The binder covers a surface of a helix-turn-helix domain-containing protein from an unclassified Synechococcus, made up of a helix end, the charged loop that follows it, and one face of a later helix. The binder is a 124-residue nanobody, numbered sequentially along its chain rather than by an antibody scheme. All structures here are modeled, and every effect on binding is a prediction, not a measurement.

Target sequence: MDTPQQWVAESEAAELLAIKNSTIRTMRRDRRLEPGTHWIYATGTPNGPVTYNVTAIRESMAQRTKEMVAAEAQRRAALRKEKQDSIETFSNDPSVRAGS

Starting binder: QVKLEESGGGSVQTGGSLRLTCAASGRTSNIFRVGWFRQAPGKEREFVSGIYWLSGGTGYADSVKGRFTISRDNAKNTVDLQMNSLKPEDTAIYYCAARVGFGGGVREEYYQYWGQGTQVTVSS

Here is the predicted structure of the unmutated complex.
């Protein structure tokens, strides 16, 4: 398991990730970025300065991207199968189809 | 926001099977992963199995690998846990939980939404 290598302020993190400051802040506040893993209170105080682990965020976004691409591929495959099955089931009872 | 409701709990004998269902409603497009957790009497709640909401990729705790299967039905917004070869040690309240954060850990503090729990009892 990789160890976080650097913790940087919001503006630097946003620049490194090629997104707006407001986007990274929203992702943190919406819990898309997880405390400890992706960001910390840098001084350990409530509502204090926040720093981000850009490496951890990149790893998470890469995995998210893989899952989104896989889901789209599955959706396209299911649509092709549904189209083929409706051709076949036109001559058969189409009432129930096993799904996953 | 996201609401989760478990069903399918009950009592079975050792070696039996049960299928739990978690029905998700509300803003389900925000879900990143769904997990099953369980809590035996006097013990802390522990991760059992998880599934990525969009892709269906799965993970399992070592204690249940090979016996439990997690699956999802995106058309119904449900996640199922098929539990086979049940042992008395599997006796617990089982909770469905959902998380919106993109991290990889399985700790319960990463999950924001929780069902009420369903009792599973495995008798000798």
């Amino acid at each position: 398991m990789d160890t976080p290598q650097q913790w940087v302020a919001e503006s630097e993190a946003a620049e490194l990730l090629a997104i707006k400051n407001s986007t990274i802040r929203t992702m943190r506040r919406d819990r898309r970025l997880e405390p400890g893993t992706h960001w910390i209170y840098a001084t350990g105080t409530p509502n204090g300065p926040v720093t981000y682990n850009v490496t951890a965020i990149r790893e998470s976004m890469a995995q998210r991207t893989k899952e989104m691409v896989a889901a789209e591929a599955q959706r396209r495959a299911a649509l092709r199968k549904e189209k083929q099955d409706s051709i076949e089931t036109f001559s058969n009872d189409p009432s129930v189809r096993a799904g996953s | 926001q996201v609401k989760l409701e478990e069903s399918g709990g009950g009592s079975v004998q050792t070696g039996g099977s049960l299928r739990l269902t978690c029905a998700a409603s509300g803003r389900t497009s925000n879900i990143f992963r769904v997990g099953w957790f369980r809590q035996a009497p006097g013990k802390e709640r522990e991760f059992v199995s998880g599934i990525y909401w969009l892709s269906g990729g799965t993970g399992y705790a070592d204690s249940v690998k090979g016996r439990f299967t997690i699956s999802r039905d995106n058309a119904k917004n449900t996640v199922d846990l098929q539990m086979n070869s049940l042992k008395p040690e599997d006796t617990a309240i089982y909770y469905c939980a959902a998380r919106v954060g993109f991290g990889g850990g399985v700790r319960e503090e990463y999950y924001q939404y929780w069902g009420q729990g369903t009792q599973v009892t495995v008798s000798s």

At the start, the binder's CDR3 lies against the target loop at Arg31, Arg32 and Glu34 and reaches the helix at Ser60, Met61 and Arg64. CDR1 also meets target Arg32 and Arg64, while CDR2 meets target Glu67 and Gln74. Each trial modifies the baseline, the best design so far, and its replacements carry forward only if the variant improves on it.

Trial 1 puts arginine in place of Tyr52, a CDR2 residue that rests against target Glu67. Computationally, this binder compares very unfavorably with the baseline. It has no reliable placement on the target, so its contacts are unknown. Although arginine could pair with glutamate, the flat ring may matter more here than an opposite charge.

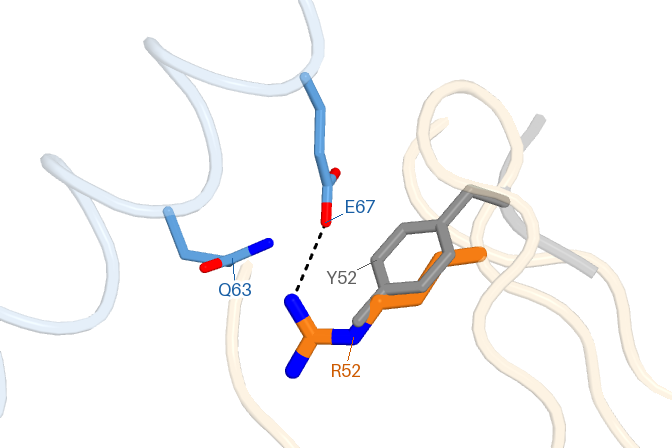
Arginine (orange) in place of Tyr52 (gray), with target Gln63 and Glu67 in blue. Here and below, any dashes link polar atoms that lie close in one sampled model; the discussion ignores those that don't recur across predictions.

Trial 2 tests glutamine in place of Gly101 in CDR3, whose backbone hydrogen-bonds to that of target Arg31. The predicted result is a large setback, with no dependable bound arrangement. Glycine, lacking a side chain, probably lets the two backbones approach closely.

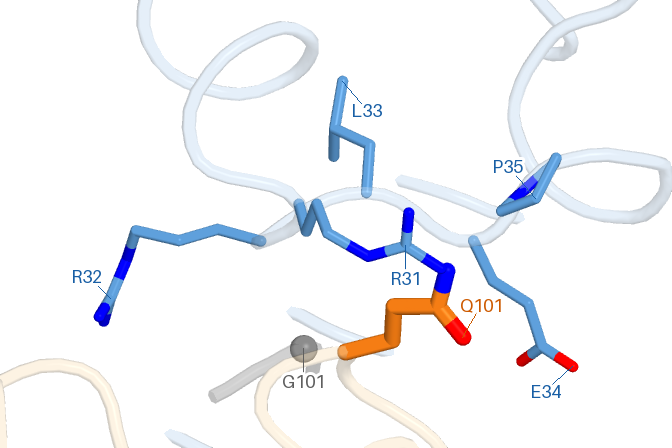
Glutamine in place of Gly101, beside target residues Arg31 to Pro35.

Trial 3 combines tyrosine in place of Phe32 in CDR1 with tryptophan in place of Phe102 in CDR3. Both old rings lie against target Arg64. Phe102 also contacts target Arg32 and Met61, and its backbone hydrogen-bonds to target Arg32 and Ser60. The prediction is improved binding, and both replacements enter the baseline.

The new residues keep these contacts, and Trp102 additionally reaches target Met27. Elsewhere, binder Asn30 gains a hydrogen bond to target Arg32, and binder Tyr52 meets target Gln63. The larger indole ring plausibly fills more of the space between the methionines and the arginine side chains, though this trial cannot divide the credit between the replacements.

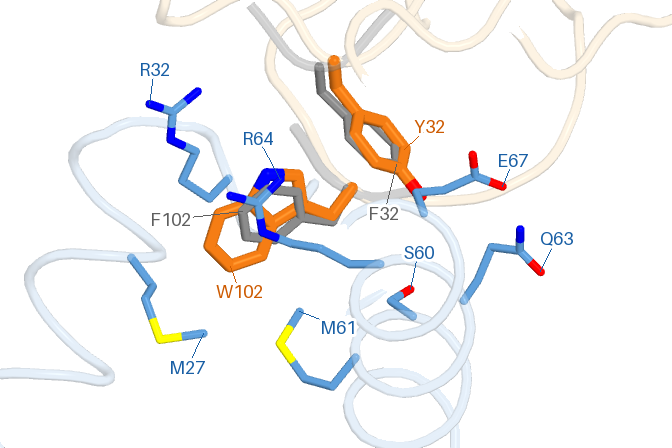
Tryptophan in place of Phe102 and tyrosine in place of Phe32, with target Met27, Arg32, Met61 and Arg64.

Trial 4 introduces arginine in place of Asn30, phenylalanine in place of Tyr32, and asparagine in place of both Tyr52 and Ser55. In CDR1, Asn30 hydrogen-bonds to target Arg32 and Tyr32 contacts target Arg64, while the CDR2 pair covers target Gln63, Glu67 and Gln74. The set is predicted to make a much looser binder, and the model cannot place it with confidence. Loss of the ring at binder position 52 could contribute, as could a positive charge near target Arg32.

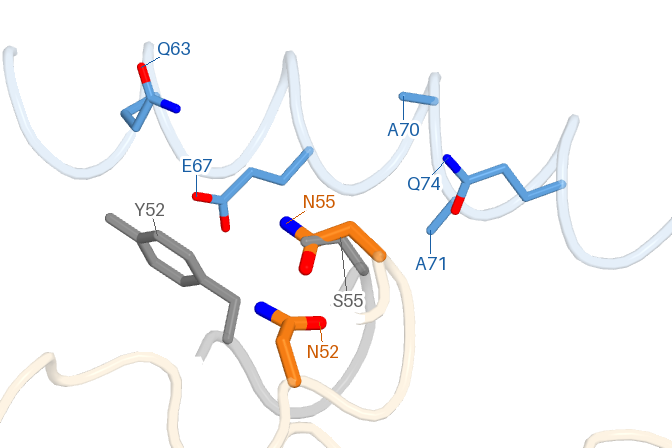
Asparagine in place of Ser55 and of Tyr52, with target Gln63, Glu67 and Gln74.

Trial 5 places aspartate at Asn30, the binder's partner for target Arg32, and phenylalanine at Gly101, which now only grazes the target loop. Under these replacements, modeled binding is far worse, and the binding geometry is uncertain. Aspartate should suit a nearby arginine, so crowding by the new ring is the more plausible cause, consistent with trial 2.

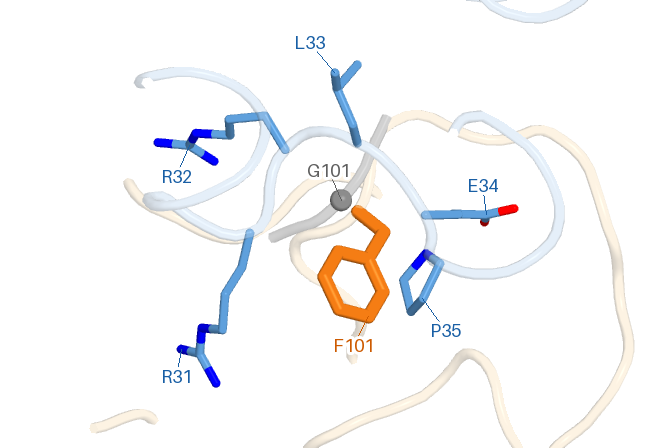
Phenylalanine in place of Gly101, beside target residues Arg31 to Pro35.

Trial 6 has phenylalanine in place of Tyr32 and arginine in place of Leu54, Ser55 and Tyr110. Tyr32 contacts target Arg64, and Ser55 bonds to target Glu67 and Gln74. Leu54 in CDR2 brushes target Met68 and Ala71, as Tyr110 in CDR3 does target Glu34 and Thr37. In the model, the combination appears highly detrimental to binding, and no trustworthy complex emerges. The nearby target glutamates apparently do not compensate for so much added bulk and positive charge.

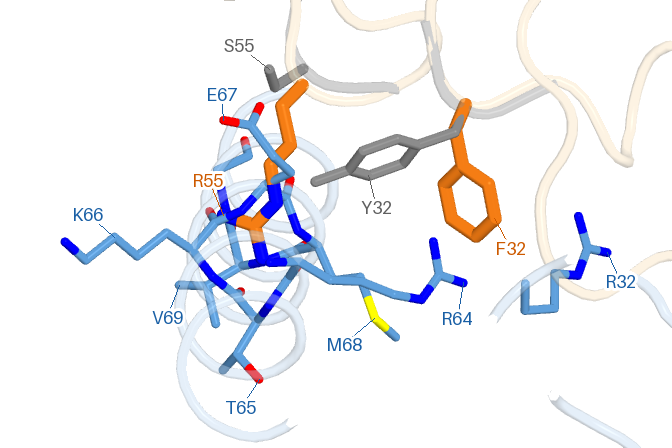
Arginine in place of Ser55 and phenylalanine in place of Tyr32, overlaid on the baseline pose near target Arg32, Arg64 and Glu67.

Trial 7 pairs asparagine in place of Ser55, next to target Glu67 and Gln74, with arginine in place of Trp102, which sits among target Met27, Arg32, Met61 and Arg64. Computationally, the variant binds much less favorably than the baseline and lacks a well-defined position. The new arginine at 102 probably both loses nonpolar contact and is repelled by the target's arginines.

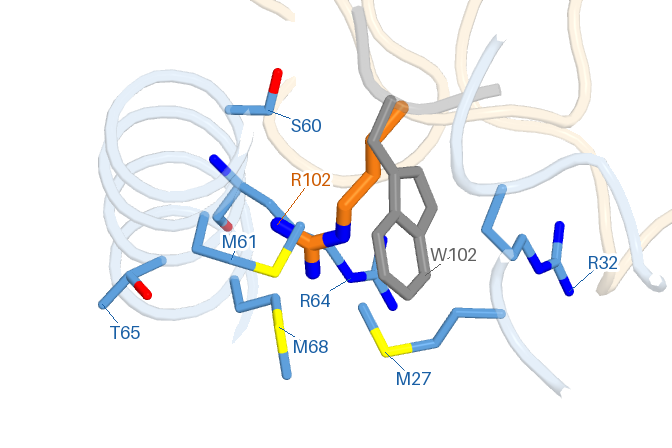
Arginine in place of Trp102, overlaid on the baseline pose with target Met27, Arg32, Met61 and Arg64.

Trial 8 uses phenylalanine in place of Tyr32 and Tyr110, and serine in place of Gly103 and Gly105 in CDR3. Tyr32 rests on target Arg64, Tyr110 and Gly103 lightly touch the region around target Glu34, and Gly105 has no consistent partner. In summary, the prediction is a major setback. Without a credible complex the cause is unclear, though a side chain at binder position 103 may crowd the target loop.

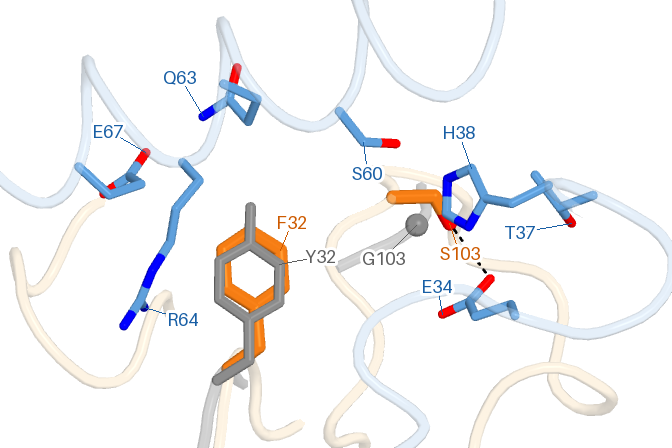
Serine in place of Gly103 and phenylalanine in place of Tyr32, with target Glu34, His38, Ser60 and Arg64.

Trial 9 puts isoleucine in place of Ser55, which touches and hydrogen-bonds to target Glu67 and bonds through its backbone to target Gln74. The computed result is much poorer binding, with no settled placement. Isoleucine is branched and has no hydroxyl, which suggests that this site needs a small polar residue.

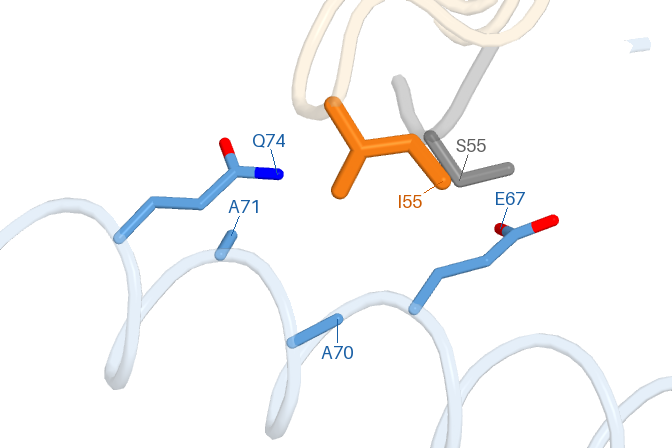
Isoleucine in place of Ser55, with target Glu67, Ala70, Ala71 and Gln74.

Trial 10 tests serine alone in place of Gly105, which makes no lasting contact with the target. The replacement is predicted to give a tighter binder and joins the baseline. Ser105 has no regular target partner either, but binder Tyr110 gains hydrogen bonds to target Thr37 and the backbone of target Pro35, while binder Asn30 loses a bond to target Arg32. Serine is less flexible than glycine and may steady CDR3 in a useful shape. Its presence in trial 8 shows how companion replacements can mask a benefit.

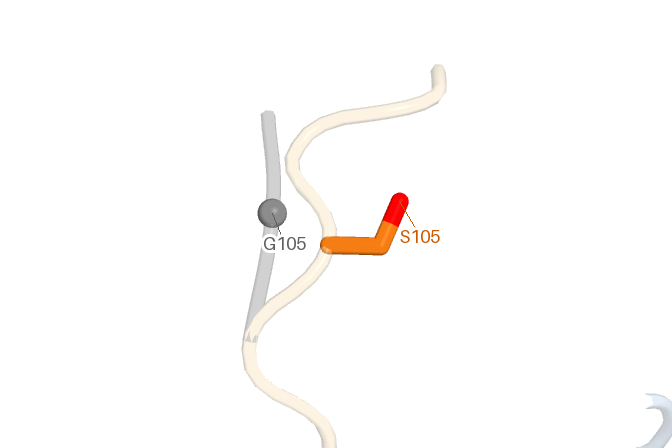
Serine in place of Gly105, with no target residue near enough to be drawn.

Trial 11 brings phenylalanine in place of Trp102, which contacts the target's Met27, Met61 and neighboring arginines, and leucine in place of Glu109, a CDR3 residue without a stable target contact. With this pair, predicted binding is far worse and the interface cannot be reliably modeled. The smaller ring may lose the reach to target Met27, although an indirect effect of the leucine is also possible.

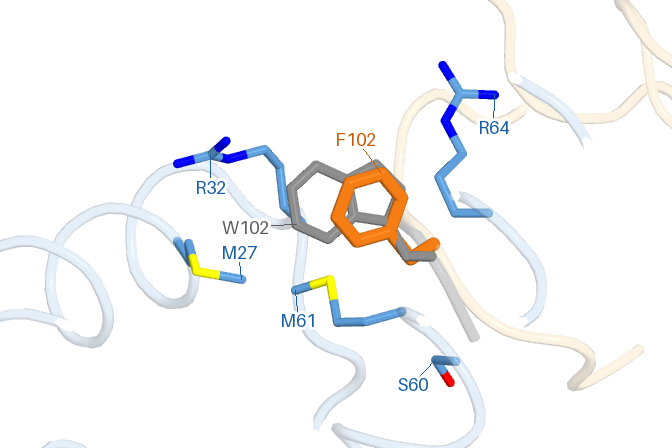
Phenylalanine in place of Trp102, with target Met27, Arg32, Met61 and Arg64.

Trial 12 combines glutamate in place of Leu54, isoleucine in place of Val100 and Gly101, and valine in place of Tyr110. Leu54 skims the target helix and Gly101 the target loop. Val100 in CDR3 contacts target Arg31 and bonds through its backbone to target Arg32, while Tyr110 engages target Glu34, Pro35 and Thr37. The set appears detrimental to modeled binding.

Ile100 keeps the valine's contacts, and Ile101 presses against target Arg32, Leu33 and Glu34, so a side chain can fit there. Val110 still touches target Glu34 but lacks the tyrosine's hydrogen bonds. Glu54 remains peripheral, and binder Ser55 loses its bond to target Gln74 while gaining contact with target Ala70. The losses plausibly outweigh the added packing.

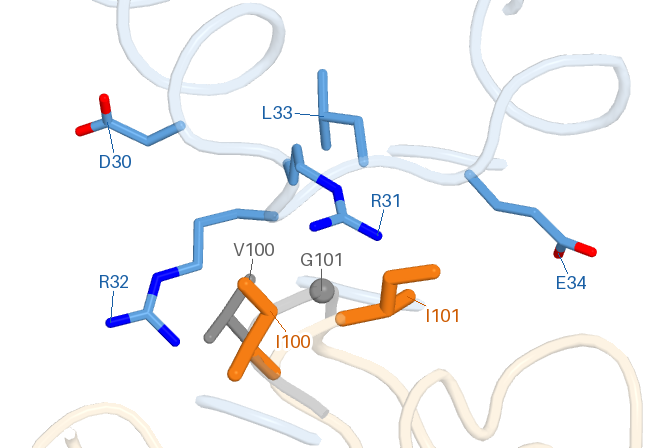
Isoleucine in place of Val100 and of Gly101, beside target residues Asp30 to Glu34.

Trial 13 introduces lysine in place of Ser55, the partner of target Glu67 and Gln74, and tyrosine in place of Gly103, whose backbone now bonds to target Glu34. Computationally, this binder compares very poorly with the baseline, and its orientation is unresolved. Both replacements enlarge small residues close to the target, so crowding is a reasonable explanation.

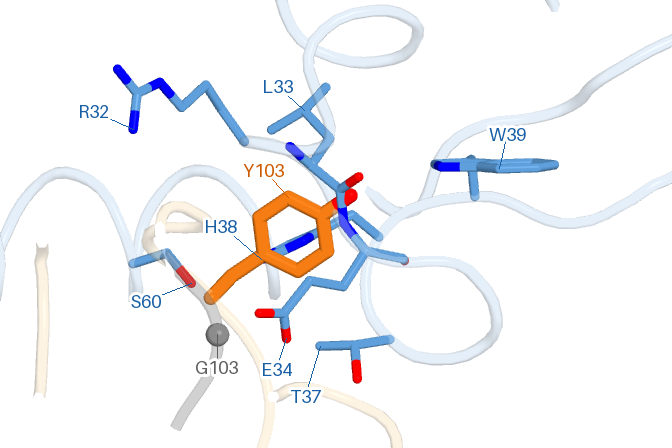
Tyrosine in place of Gly103, overlaid on the baseline pose with target Glu34, Thr37, His38 and Ser60.

Trial 14 isolates isoleucine in place of Val100, which lies against target Arg31 and bonds to target Arg32. The predicted outcome is a setback. Ile100 still touches target Arg31 but loses the backbone bond. Binder Tyr32 also loses contact with target Arg64, and binder Tyr110 its bond to target Pro35. The extra carbon may shift how the binder sits.

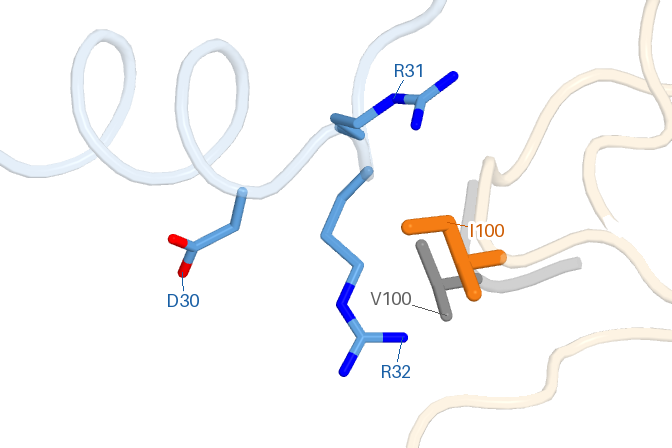
Isoleucine in place of Val100, with target Asp30, Arg31 and Arg32.

Trial 15 puts methionine in place of Tyr110, which rests on target Glu34 and hydrogen-bonds to target Pro35 and Thr37. The model indicates much poorer binding. Met110 only grazes target Glu34, and binder Tyr52 loses contact with target Gln63. A flexible chain with neither ring nor hydroxyl probably cannot hold this part of the loop.

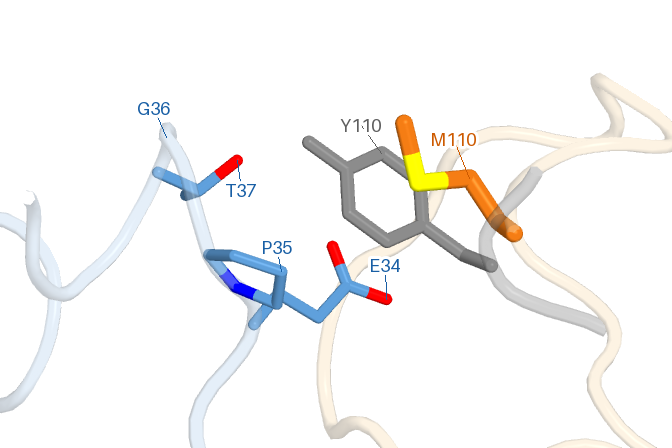
Methionine in place of Tyr110, beside target residues Glu34 to Thr37.

Trial 16 tests phenylalanine alone in place of Trp102, whose ring contacts target Met27, Arg32, Met61 and Arg64. The replacement is expected to make a far looser binder, and no convincing pose results. This supports a preference for the larger ring. Phenylalanine does occupy the site in the starting design, however, and contacts alone do not explain so steep a drop.

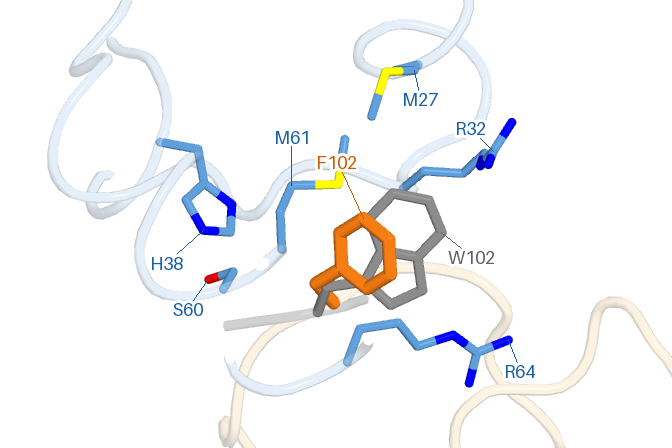
Phenylalanine in place of Trp102, with target Met27, Arg32, His38, Met61 and Arg64.

Trial 17 has proline in place of Thr58, lysine in place of Arg99, isoleucine in place of Val100 and serine in place of Arg107. Arg99 in CDR3 forms a salt bridge with target Glu34, and Val100 meets target Arg31 and Arg32. Neither Thr58 in CDR2 nor Arg107 in CDR3 consistently touches the target. Under these replacements, predicted binding is better, and all four enter the baseline.

Lys99 keeps the salt bridge, Ile100 keeps both the packing and the backbone bond, and Pro58 and Ser107 stay off the interface. These contacts do not explain the gain. Since isoleucine alone is unfavorable in trial 14, the other replacements may accommodate it or outweigh its cost.

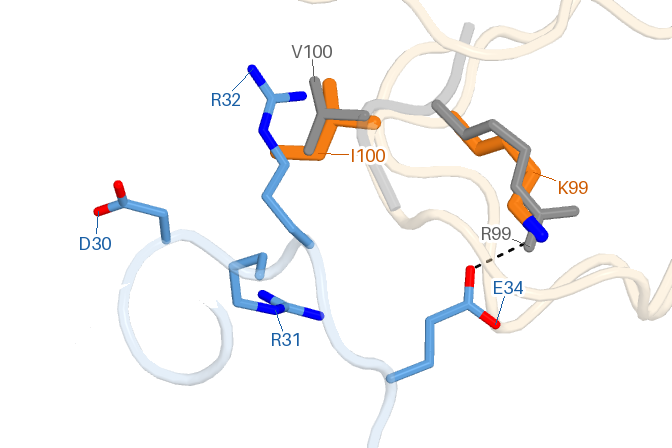
Isoleucine in place of Val100 and lysine in place of Arg99, with target Arg31, Arg32 and Glu34.

Trial 18 pairs valine in place of Leu54, now seated against target Met68 and Ala71, with proline in place of Tyr110, which engages target Glu34, Pro35 and Thr37. The pair appears strongly detrimental to computed binding and leaves the placement in doubt. Proline cannot supply the tyrosine's hydrogen bonds and may distort CDR3, while valine may fall short of the helix.

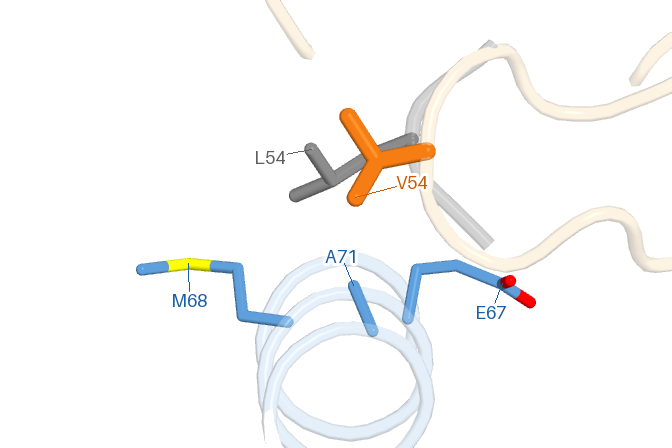
Valine in place of Leu54, overlaid on the baseline pose with target Glu67, Met68 and Ala71.

Trial 19 restores phenylalanine in place of Tyr32 and Trp102, valine in place of Ile100, and arginine in place of Ser107. Tyr32 contacts target Arg64, Trp102 the site around target Met27 and Met61, and Ile100 target Arg31 and Arg32, while Ser107 has no regular partner. Computationally, the variant binds unfavorably compared with the baseline. The restored residues keep these contacts, except that Phe102 misses target Met27. That loss is a plausible contributor, in line with trial 16.

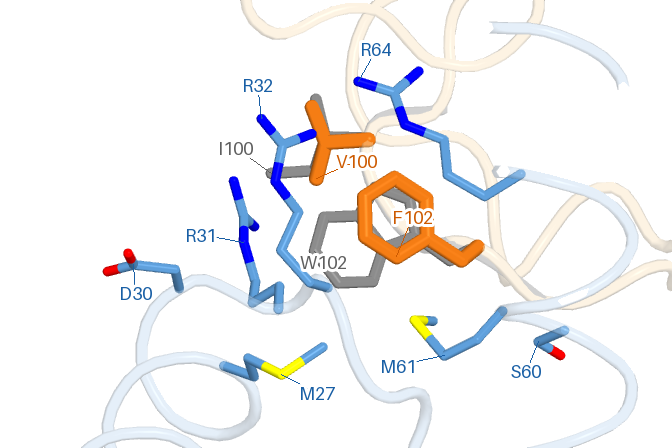
Phenylalanine in place of Trp102 and valine in place of Ile100, with target Met27, Arg31, Arg32, Met61 and Arg64.

The best design overall is that of trial 17, which has a confidently modeled interface and is predicted to bind far better than the start. It differs from the starting binder by Tyr32, Pro58, Lys99, Ile100, Trp102, Ser105 and Ser107.

Final binder: QVKLEESGGGSVQTGGSLRLTCAASGRTSNIYRVGWFRQAPGKEREFVSGIYWLSGGPGYADSVKGRFTISRDNAKNTVDLQMNSLKPEDTAIYYCAAKIGWGGSVSEEYYQYWGQGTQVTVSS

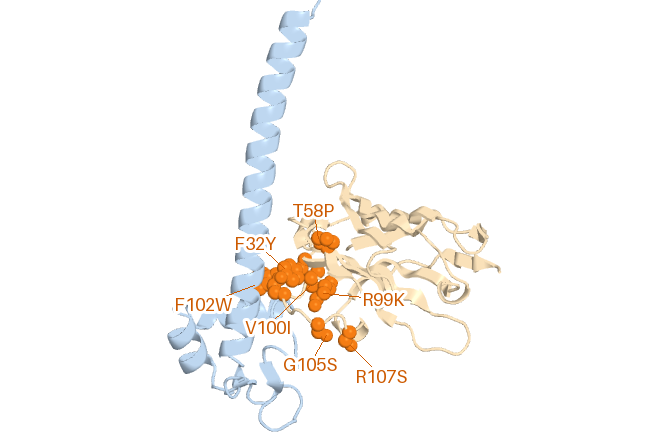
The whole final complex, with the target in pale blue, the binder in pale orange and the side chains that differ from the start as orange spheres.

Against this target, the predictions favor a binder anchored by aromatic residues: tryptophan at 102 among target Met27, Arg32, Met61 and Arg64, tyrosine at 110 bonding to target Pro35 and Thr37, and tyrosine at 52 against target Gln63 and Glu67. They also favor small binder residues where the chains come close, namely serine at 55 and glycine at 101 and probably 103, with serine at 105 helping indirectly. The best design also keeps a positive residue at 99 for target Glu34, a ring at 32 for target Arg64, and aliphatic side chains at 54 for target Met68 and at 100 for target Arg31, though these preferences are less firmly established. The predictions argue against shrinking or removing the anchoring rings, adding bulk at binder positions 55, 101 or 103, and introducing arginine or lysine merely because a target glutamate lies nearby.